# Nanobody replacements at the surface of a CarD family regulator

The target is a CarD family transcriptional regulator from Myxococcota, possibly a single domain of it: MLRVLGKDMTLMVPMSNADSVGLRNLITNEQVEEVYEVLRKRGEKISTATWNRRHREYMDKIRTGSLAKIATVLRDLYLLRGDKDLSYGERNMLETARALLIQELALVKEKTEDEVEKEIEAMFT

The starting nanobody (VHH) is: QVQLQESGGGLVQAGGSLRLSCAAAGRTSFINAMGWFRQAPGKEREFVGTMSWDDGSTYYADSVKGRFIISRDNAKNTVYLQMNSLKPEDTAVYYCAARAVNLELVRLLIYWGQGTQVTVSS

Backbone model:
Amino acid sequence: MLRVLGKDMTLMVPMSNADSVGLRNLITNEQVEEVYEVLRKRGEKISTATWNRRHREYMDKIRTGSLAKIATVLRDLYLLRGDKDLSYGERNMLETARALLIQELALVKEKTEDEVEKEIEAMFT
Amino acid sequence: QVQLQESGGGLVQAGGSLRLSCAAAGRTSFINAMGWFRQAPGKEREFVGTMSWDDGSTYYADSVKGRFIISRDNAKNTVYLQMNSLKPEDTAVYYCAARAVNLELVRLLIYWGQGTQVTVSS
Repeated sequence: MLRVLGKDMTLMVPMSNADSVGLRNLITNEQVEEVYEVLRKRGEKISTATWNRRHREYMDKIRTGSLAKIATVLRDLYLLRGDKDLSYGERNMLETARALLIQELALVKEKTEDEVEKEIEAMFT
Repeated sequence: QVQLQESGGGLVQAGGSLRLSCAAAGRTSFINAMGWFRQAPGKEREFVGTMSWDDGSTYYADSVKGRFIISRDNAKNTVYLQMNSLKPEDTAVYYCAARAVNLELVRLLIYWGQGTQVTVSS
């Protein structure tokens, strides 16, 4: 169990699943399906905005903690990776969005992170 | 890297009201939800209610619905718990919790306050 305590640099995560589930009471199996619908969506235009603008927009979505918004970041970057080699910044953003999403989905779905990662990667092969 | 401080606990008569506050400090811009838990002596910590920072939506445990109201200030760095129609069974230590993104660890983490005592006398 990872622990978080502010100034003393100890990180604390809830010691029980009930505490974690309580703060995620707004996340249901229906919301998990919404995330997967976002990941499956195709046909949206790929943004032509500069990296600085896209980075700001992606970070704003990540700050919300919304899995659906994090999924849009991940989808955008996965699809872009199919069209070109990603820059260092783009790869770092992709990995950040992926890690956040996999960890949360694994908790909600009661699966391993490896299982969830494979599900998501299969959507983009 | 989020610190939480509860306040407003105390002794109150059954049927009364009390308002708890929780002030967040540190990297508060990465907070995406805040909520309240409570723990009575000899019992497990139980969920009370939460508010999403994205849309302000709230969710409450059945035992407190209609009696407790979560709200926040305009700066979104303080959450409140208005407790009405208090009963002796509401006696507990009340903990504030915040869900936030930690980019150094690349995790969504829960941060906890130290707790504030609420005692409801008959």

The site is mostly helical, spanning target residues around D19–I27, M59–I70 and T96–E104, with a loop at D8–S16 alongside. Numbering runs sequentially along each chain and follows no antibody scheme. Residues belong to the binder unless marked as the target's.

All structures and changes in binding described here are predictions, not measurements. Each round begins from the current lead, initially the starting nanobody, and is compared with it.

## CDR3 and its neighbouring loops

Q: What does R99L do in CDR3?

A: It is predicted to be severely damaging. R99 hydrogen-bonds to the backbone of target G65 and forms a salt bridge with target E104. A leucine side chain can do neither, which may be why the variant cannot be placed reliably.

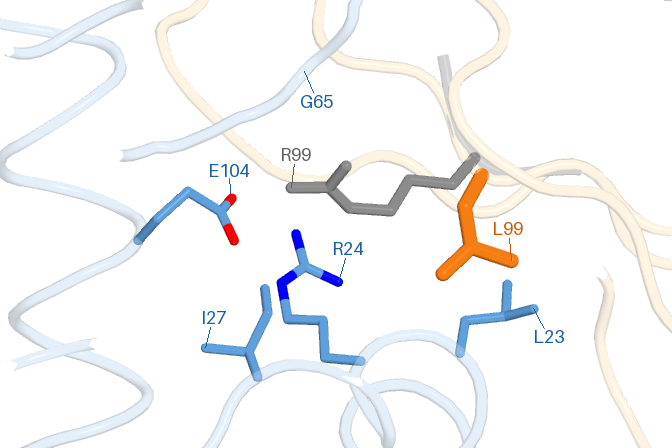
R99L overlaid on the earlier pose near target L23, R24, I27, G65 and E104, with the old side chain gray, the new one orange and target residues blue. Throughout, dashed lines are the polar contacts of just the one model drawn; only those that persist from model to model count as bonds in the text.

Q: How does N102T, further along CDR3, fare?

A: It comes out behind in the prediction. Neither side chain holds a steady contact. The binder shifts, bringing D54 into a hydrogen bond with target S66 and Y59 against target T28, but these gains do not explain the decline.

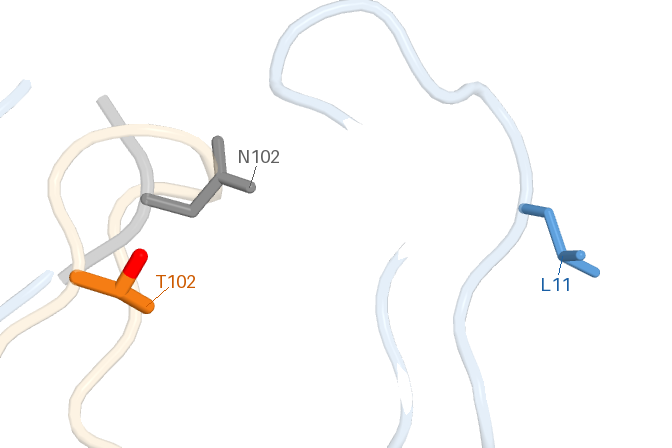
N102T near target L11.

Q: What follows from G35W in CDR1?

A: Predicted binding is about unchanged, and the replacement is not kept. The pose moves, but neither glycine nor the much larger tryptophan engages the target consistently.

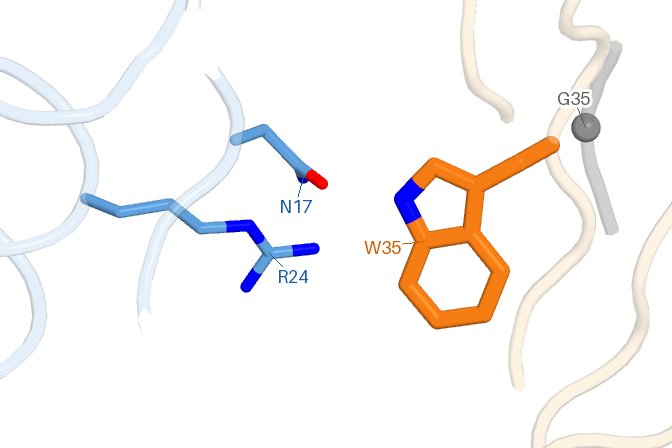
G35W near target N17 and R24, with the old binder overlaid on the new pose.

Q: What about N32T+Y59H+V106Y+Y111L, spread over all three CDRs?

A: Predicted binding is weaker. V106 rests against target T96 and L100 and makes a backbone hydrogen bond to target Q103. Y106 keeps only target T96, while L108 picks up a backbone bond to target Q103. T32 stays on target G65, H59 meets target T28, and L111 grazes target T10. Tyrosine may be too bulky here, though its effect is not isolated.

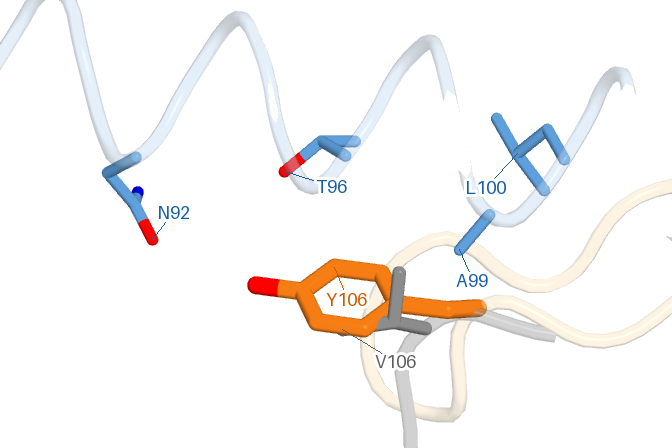
V106Y beside target N92, T96, A99 and L100.

Q: What happens when R99E reverses a CDR3 charge?

A: The variant falls far behind in the prediction. No dependable pose emerges. Glutamate cannot donate arginine's hydrogen bond to target G65 and would probably repel target E104.

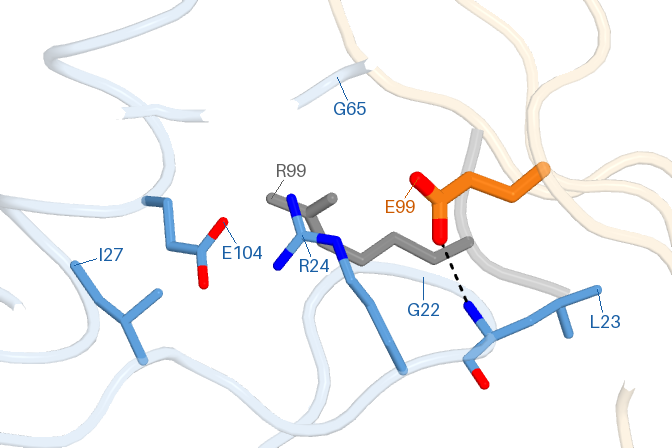
R99E with target G22, L23, R24, I27, G65 and E104.

## CDR2 and the surrounding surface

Q: Does D54E, a longer acid in CDR2, change anything?

A: It is predicted to be harmless, without a gain that would change the current lead. Glutamate preserves the salt bridge to target K69 and also lies against that lysine, suggesting that either acid can reach it.

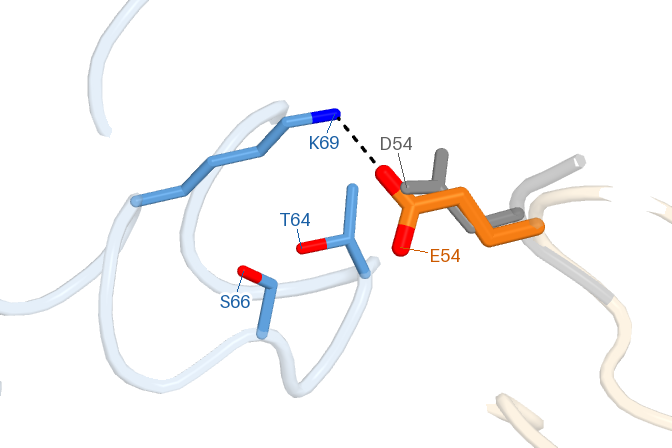
D54E beside target T64, S66 and K69.

Q: How does D55R+I110T, in CDR2 and CDR3, compare?

A: It comes out about level in the prediction and is not kept. Where D55 has no stable partner, R55 forms a salt bridge with target E34. T110 touches target L23, as isoleucine does. In the shifted pose, T50 hydrogen-bonds to the backbone of target L26, and D54 to target S66. These polar gains may be offset by the smaller hydrophobic surface at 110.

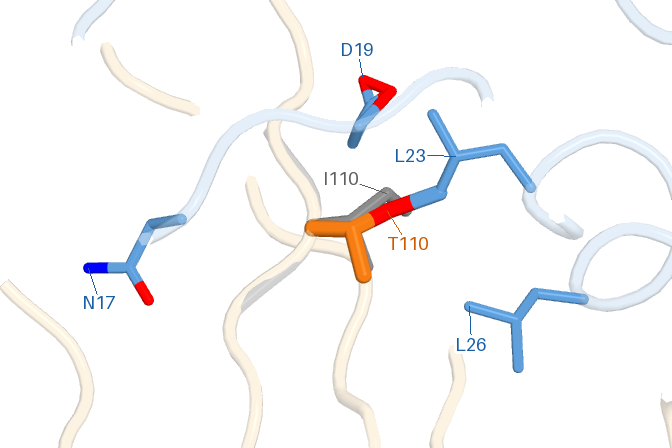
I110T near target N17, D19, L23 and L26, with the old binder overlaid on the new pose.

Q: What does N32D+S52T+N102Y+L105F do across the CDRs?

A: It is predicted to be very harmful. In the current lead, N32 sits against target G65, S52 and L105 only brush target L26 and L11 respectively, and N102 has no regular partner. The variant's placement is too uncertain to tell whether the new charge or the added bulk is responsible.

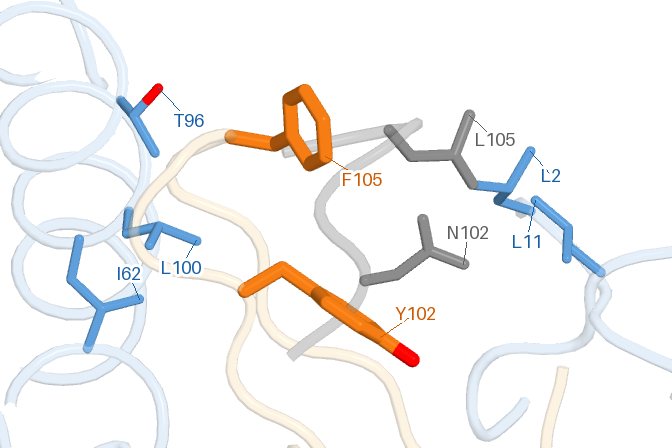
L105F and N102Y overlaid on the earlier pose near target L2, L11, I62, T96 and L100.

Q: And F30W+S57F+R99M+L105I, also across the CDRs?

A: Predicted binding is far weaker. Beforehand, F30 lies against target R63, while S57 and L105 skim the surface; afterwards there is no reliable pose. Methionine lacks arginine's charge and hydrogen-bond donors, so R99M is a plausible cause, but the other replacements may contribute.

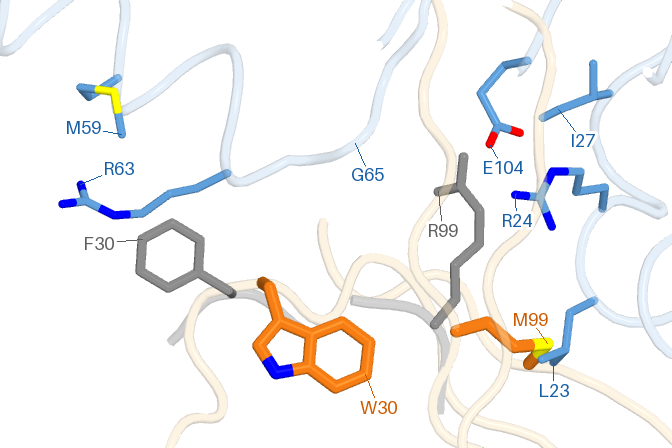
R99M and F30W overlaid on the earlier pose near target L23, R24, I27, M59, R63, G65 and E104.

## The loops facing the target's helices

Q: What is the effect of L108F in CDR3?

A: It is predicted to be advantageous and becomes the current lead. Leucine leans on target E104. Phenylalanine retains that contact and reaches target G65, L67, I70 and L100. The larger ring appears to fill a hydrophobic recess between helices that leucine leaves open.

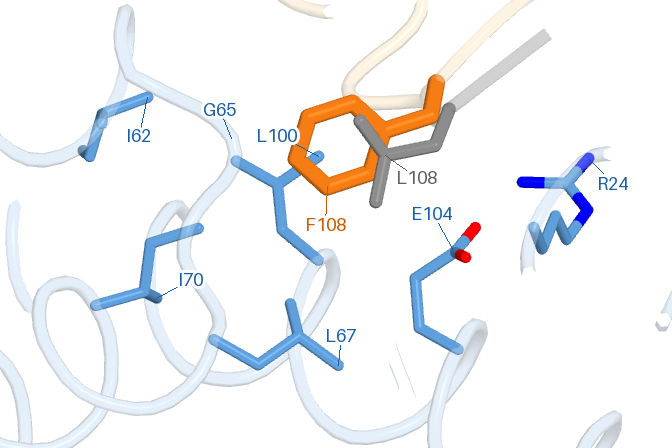
L108F among target R24, I62, G65, L67, I70, L100 and E104.

Q: How does N102Y in CDR3 fare alone?

A: Predicted binding is weaker. Asparagine grazes target M9, whereas tyrosine finds no lasting partner. The binder moves, setting V101 against target R63 and I110 against target L26. Since threonine also shifts the pose and falls behind, asparagine may help shape the loop.

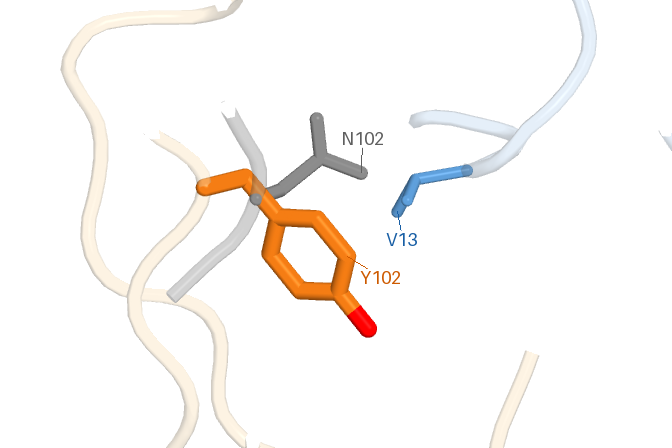
N102Y near target V13, with the old binder overlaid on the new pose.

Q: What does N32T in CDR1 do by itself?

A: It is predicted to be harmful. Threonine keeps target G65 and adds target T64, but R107 stops packing against target Q103. Its branched shape may subtly alter how the loops sit, so that a local gain costs a contact elsewhere.

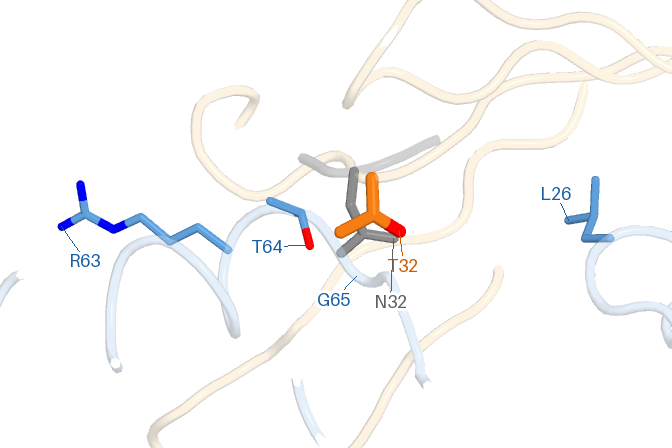
N32T beside target L26, R63, T64 and G65.

Q: What comes of L105Y in CDR3?

A: It is predicted to be tolerated, with no real gain, and is not kept. Leucine's glancing contact with target M9 disappears. As the pose shifts, V101 gains target I62, F47 leaves target N25, and R99 loses both target L26 and its hydrogen bond to target G65. The contacts do not explain why these losses cost so little.

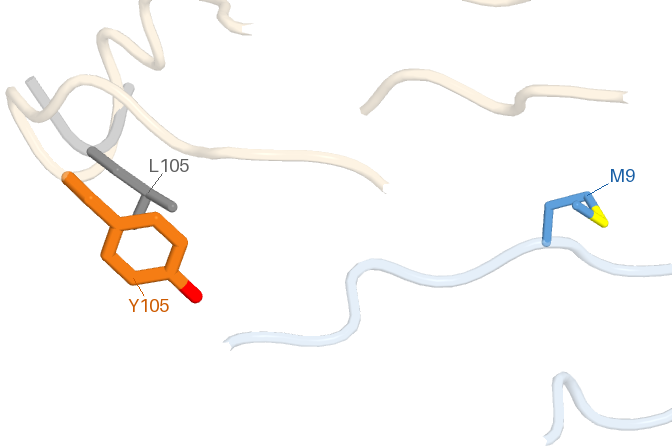
L105Y near target M9.

Q: What if L103E places an acid in CDR3?

A: The variant comes out behind in the prediction. Leucine lightly touches target M59 and I62, and glutamate settles against target M59. Holding a charge beside these nonpolar side chains probably sacrifices hydration without supplying a partner.

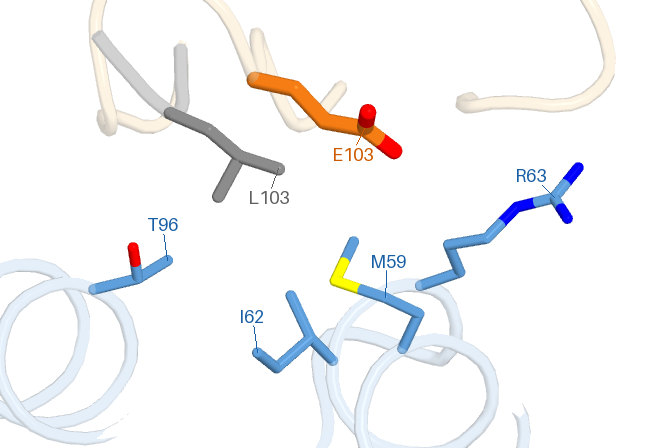
L103E with target M59, I62, R63 and T96.

Q: How does T28G+D54S+F108L+L109F, involving every CDR, compare?

A: It is predicted to be strongly damaging. The pose shifts, and S54 gives up the salt bridge to target K69, merely brushing target T64. L108 keeps target E104 and gains a backbone bond to target Q103, but vacates the hydrophobic recess. Positions 28 and 109 lack steady contacts before and after. Reversing L108F probably accounts for part of the loss.

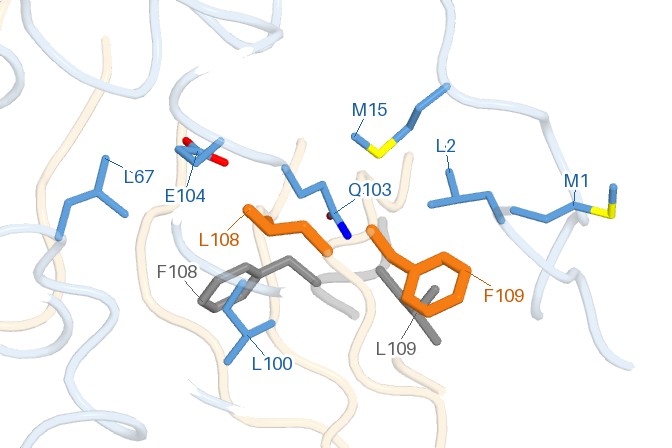
F108L and L109F with target M1, L2, M15, L67, L100, Q103 and E104.

## The loop bases and the wider binding face

Q: What does T50M+A97W do at the bases of CDR2 and CDR3?

A: Predicted binding is stronger, and this becomes the current lead. Position 50 moves from target L26 to I27, while tryptophan reaches target L23, which alanine does not. The shifted pose loses packing of F47 on target N25, R99 on target L26 and R107 on target Q103. Better coverage of this hydrophobic stretch may outweigh those losses, though neither replacement is tested alone.

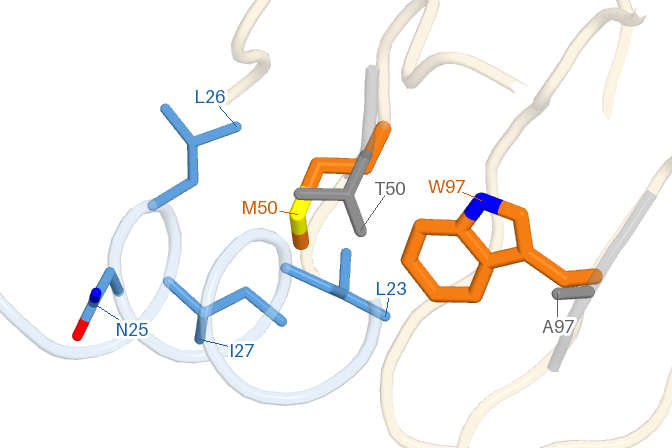
T50M and A97W beside target L23, N25, L26 and I27.

Q: What follows from T28I+S52N+V101I+V106P across the CDRs?

A: It comes out ahead in the prediction and is carried forward. I101 keeps target L100 and adds target I62. P106 retains valine's contacts, including the backbone bond to target Q103, and adds target A99. Positions 28 and 52 remain without steady partners. In the framework, V93 now meets target M12, and Y95 hydrogen-bonds to the backbone of target V13. Closer nonpolar packing and a stiffer CDR3 could both help, but the credit belongs to the set.

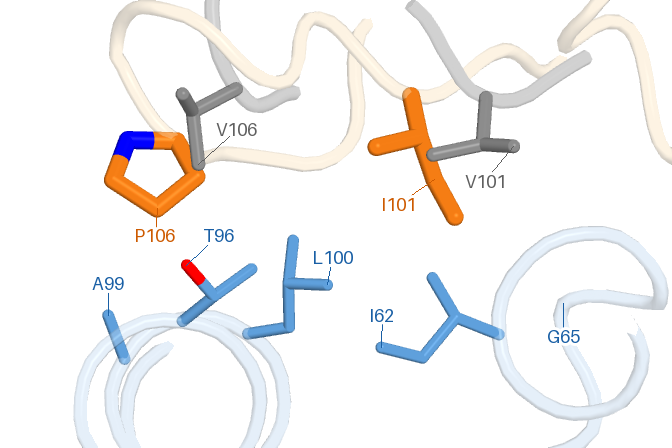
V106P and V101I with target I62, G65, T96, A99 and L100.

Q: How does N32S+R99W, in CDR1 and CDR3, fare?

A: Predicted binding is much weaker. R99 lies against target I27 and bonds to the backbone of target G65; tryptophan instead packs and hydrogen-bonds with target E104. S32 trades packing on target T64 and G65 for a bond to the latter's backbone. The binder shifts: M50 gains target L26, R107 a salt bridge to target E113, and F108 a backbone bond to target Q103. However, F37 leaves target M15, and R45 loses its bonds to target V13 and P14. The pair may tip the framework away from that loop.

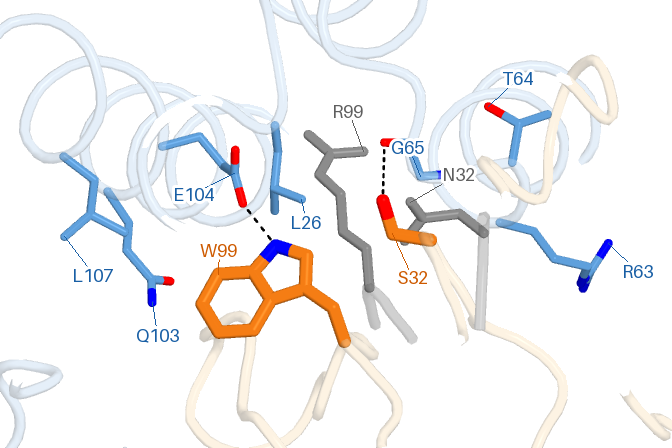
R99W and N32S with target L26, R63, T64, G65, Q103, E104 and L107.

## The whole interface

The best design carries T28I+T50M+S52N+A97W+V101I+V106P+L108F, and its predicted binding is far stronger than the starting nanobody's: QVQLQESGGGLVQAGGSLRLSCAAAGRISFINAMGWFRQAPGKEREFVGMMNWDDGSTYYADSVKGRFIISRDNAKNTVYLQMNSLKPEDTAVYYCWARAINLELPRFLIYWGQGTQVTVSS

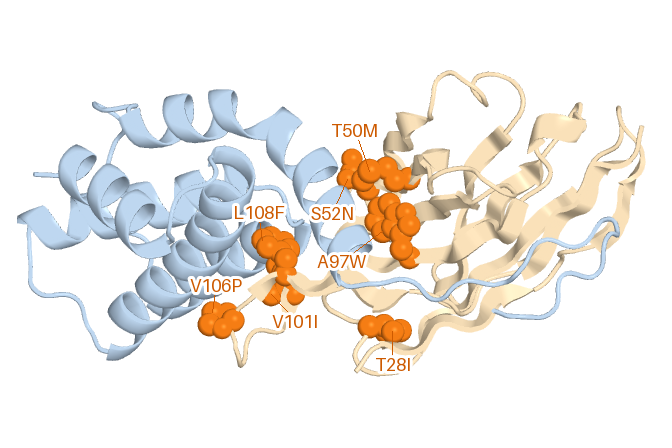
The final complex, with the target pale blue, the binder pale orange and side chains that differ from the start as orange spheres.

The predictions favor a largely hydrophobic CDR3. The clearest case is phenylalanine at 108, reaching target L67, I70 and L100. Supported only in combination are large nonpolar residues at 50 and 97, near target L23 and I27, and isoleucine at 101 with proline at 106, around target L100.

They also favor arginine at 99, asparagine at 32 and 102, and either acid at 54, facing target K69. In the confidently modelled final complex, framework residues F37, R45, Y95 and W112 extend the interface over target V13–L23, though none is varied.

The predictions argue against replacing R99, putting an acid at 103 or returning to leucine at 108. An added contact alone is a poor guide, because several variants gain one and still fall behind in predicted binding.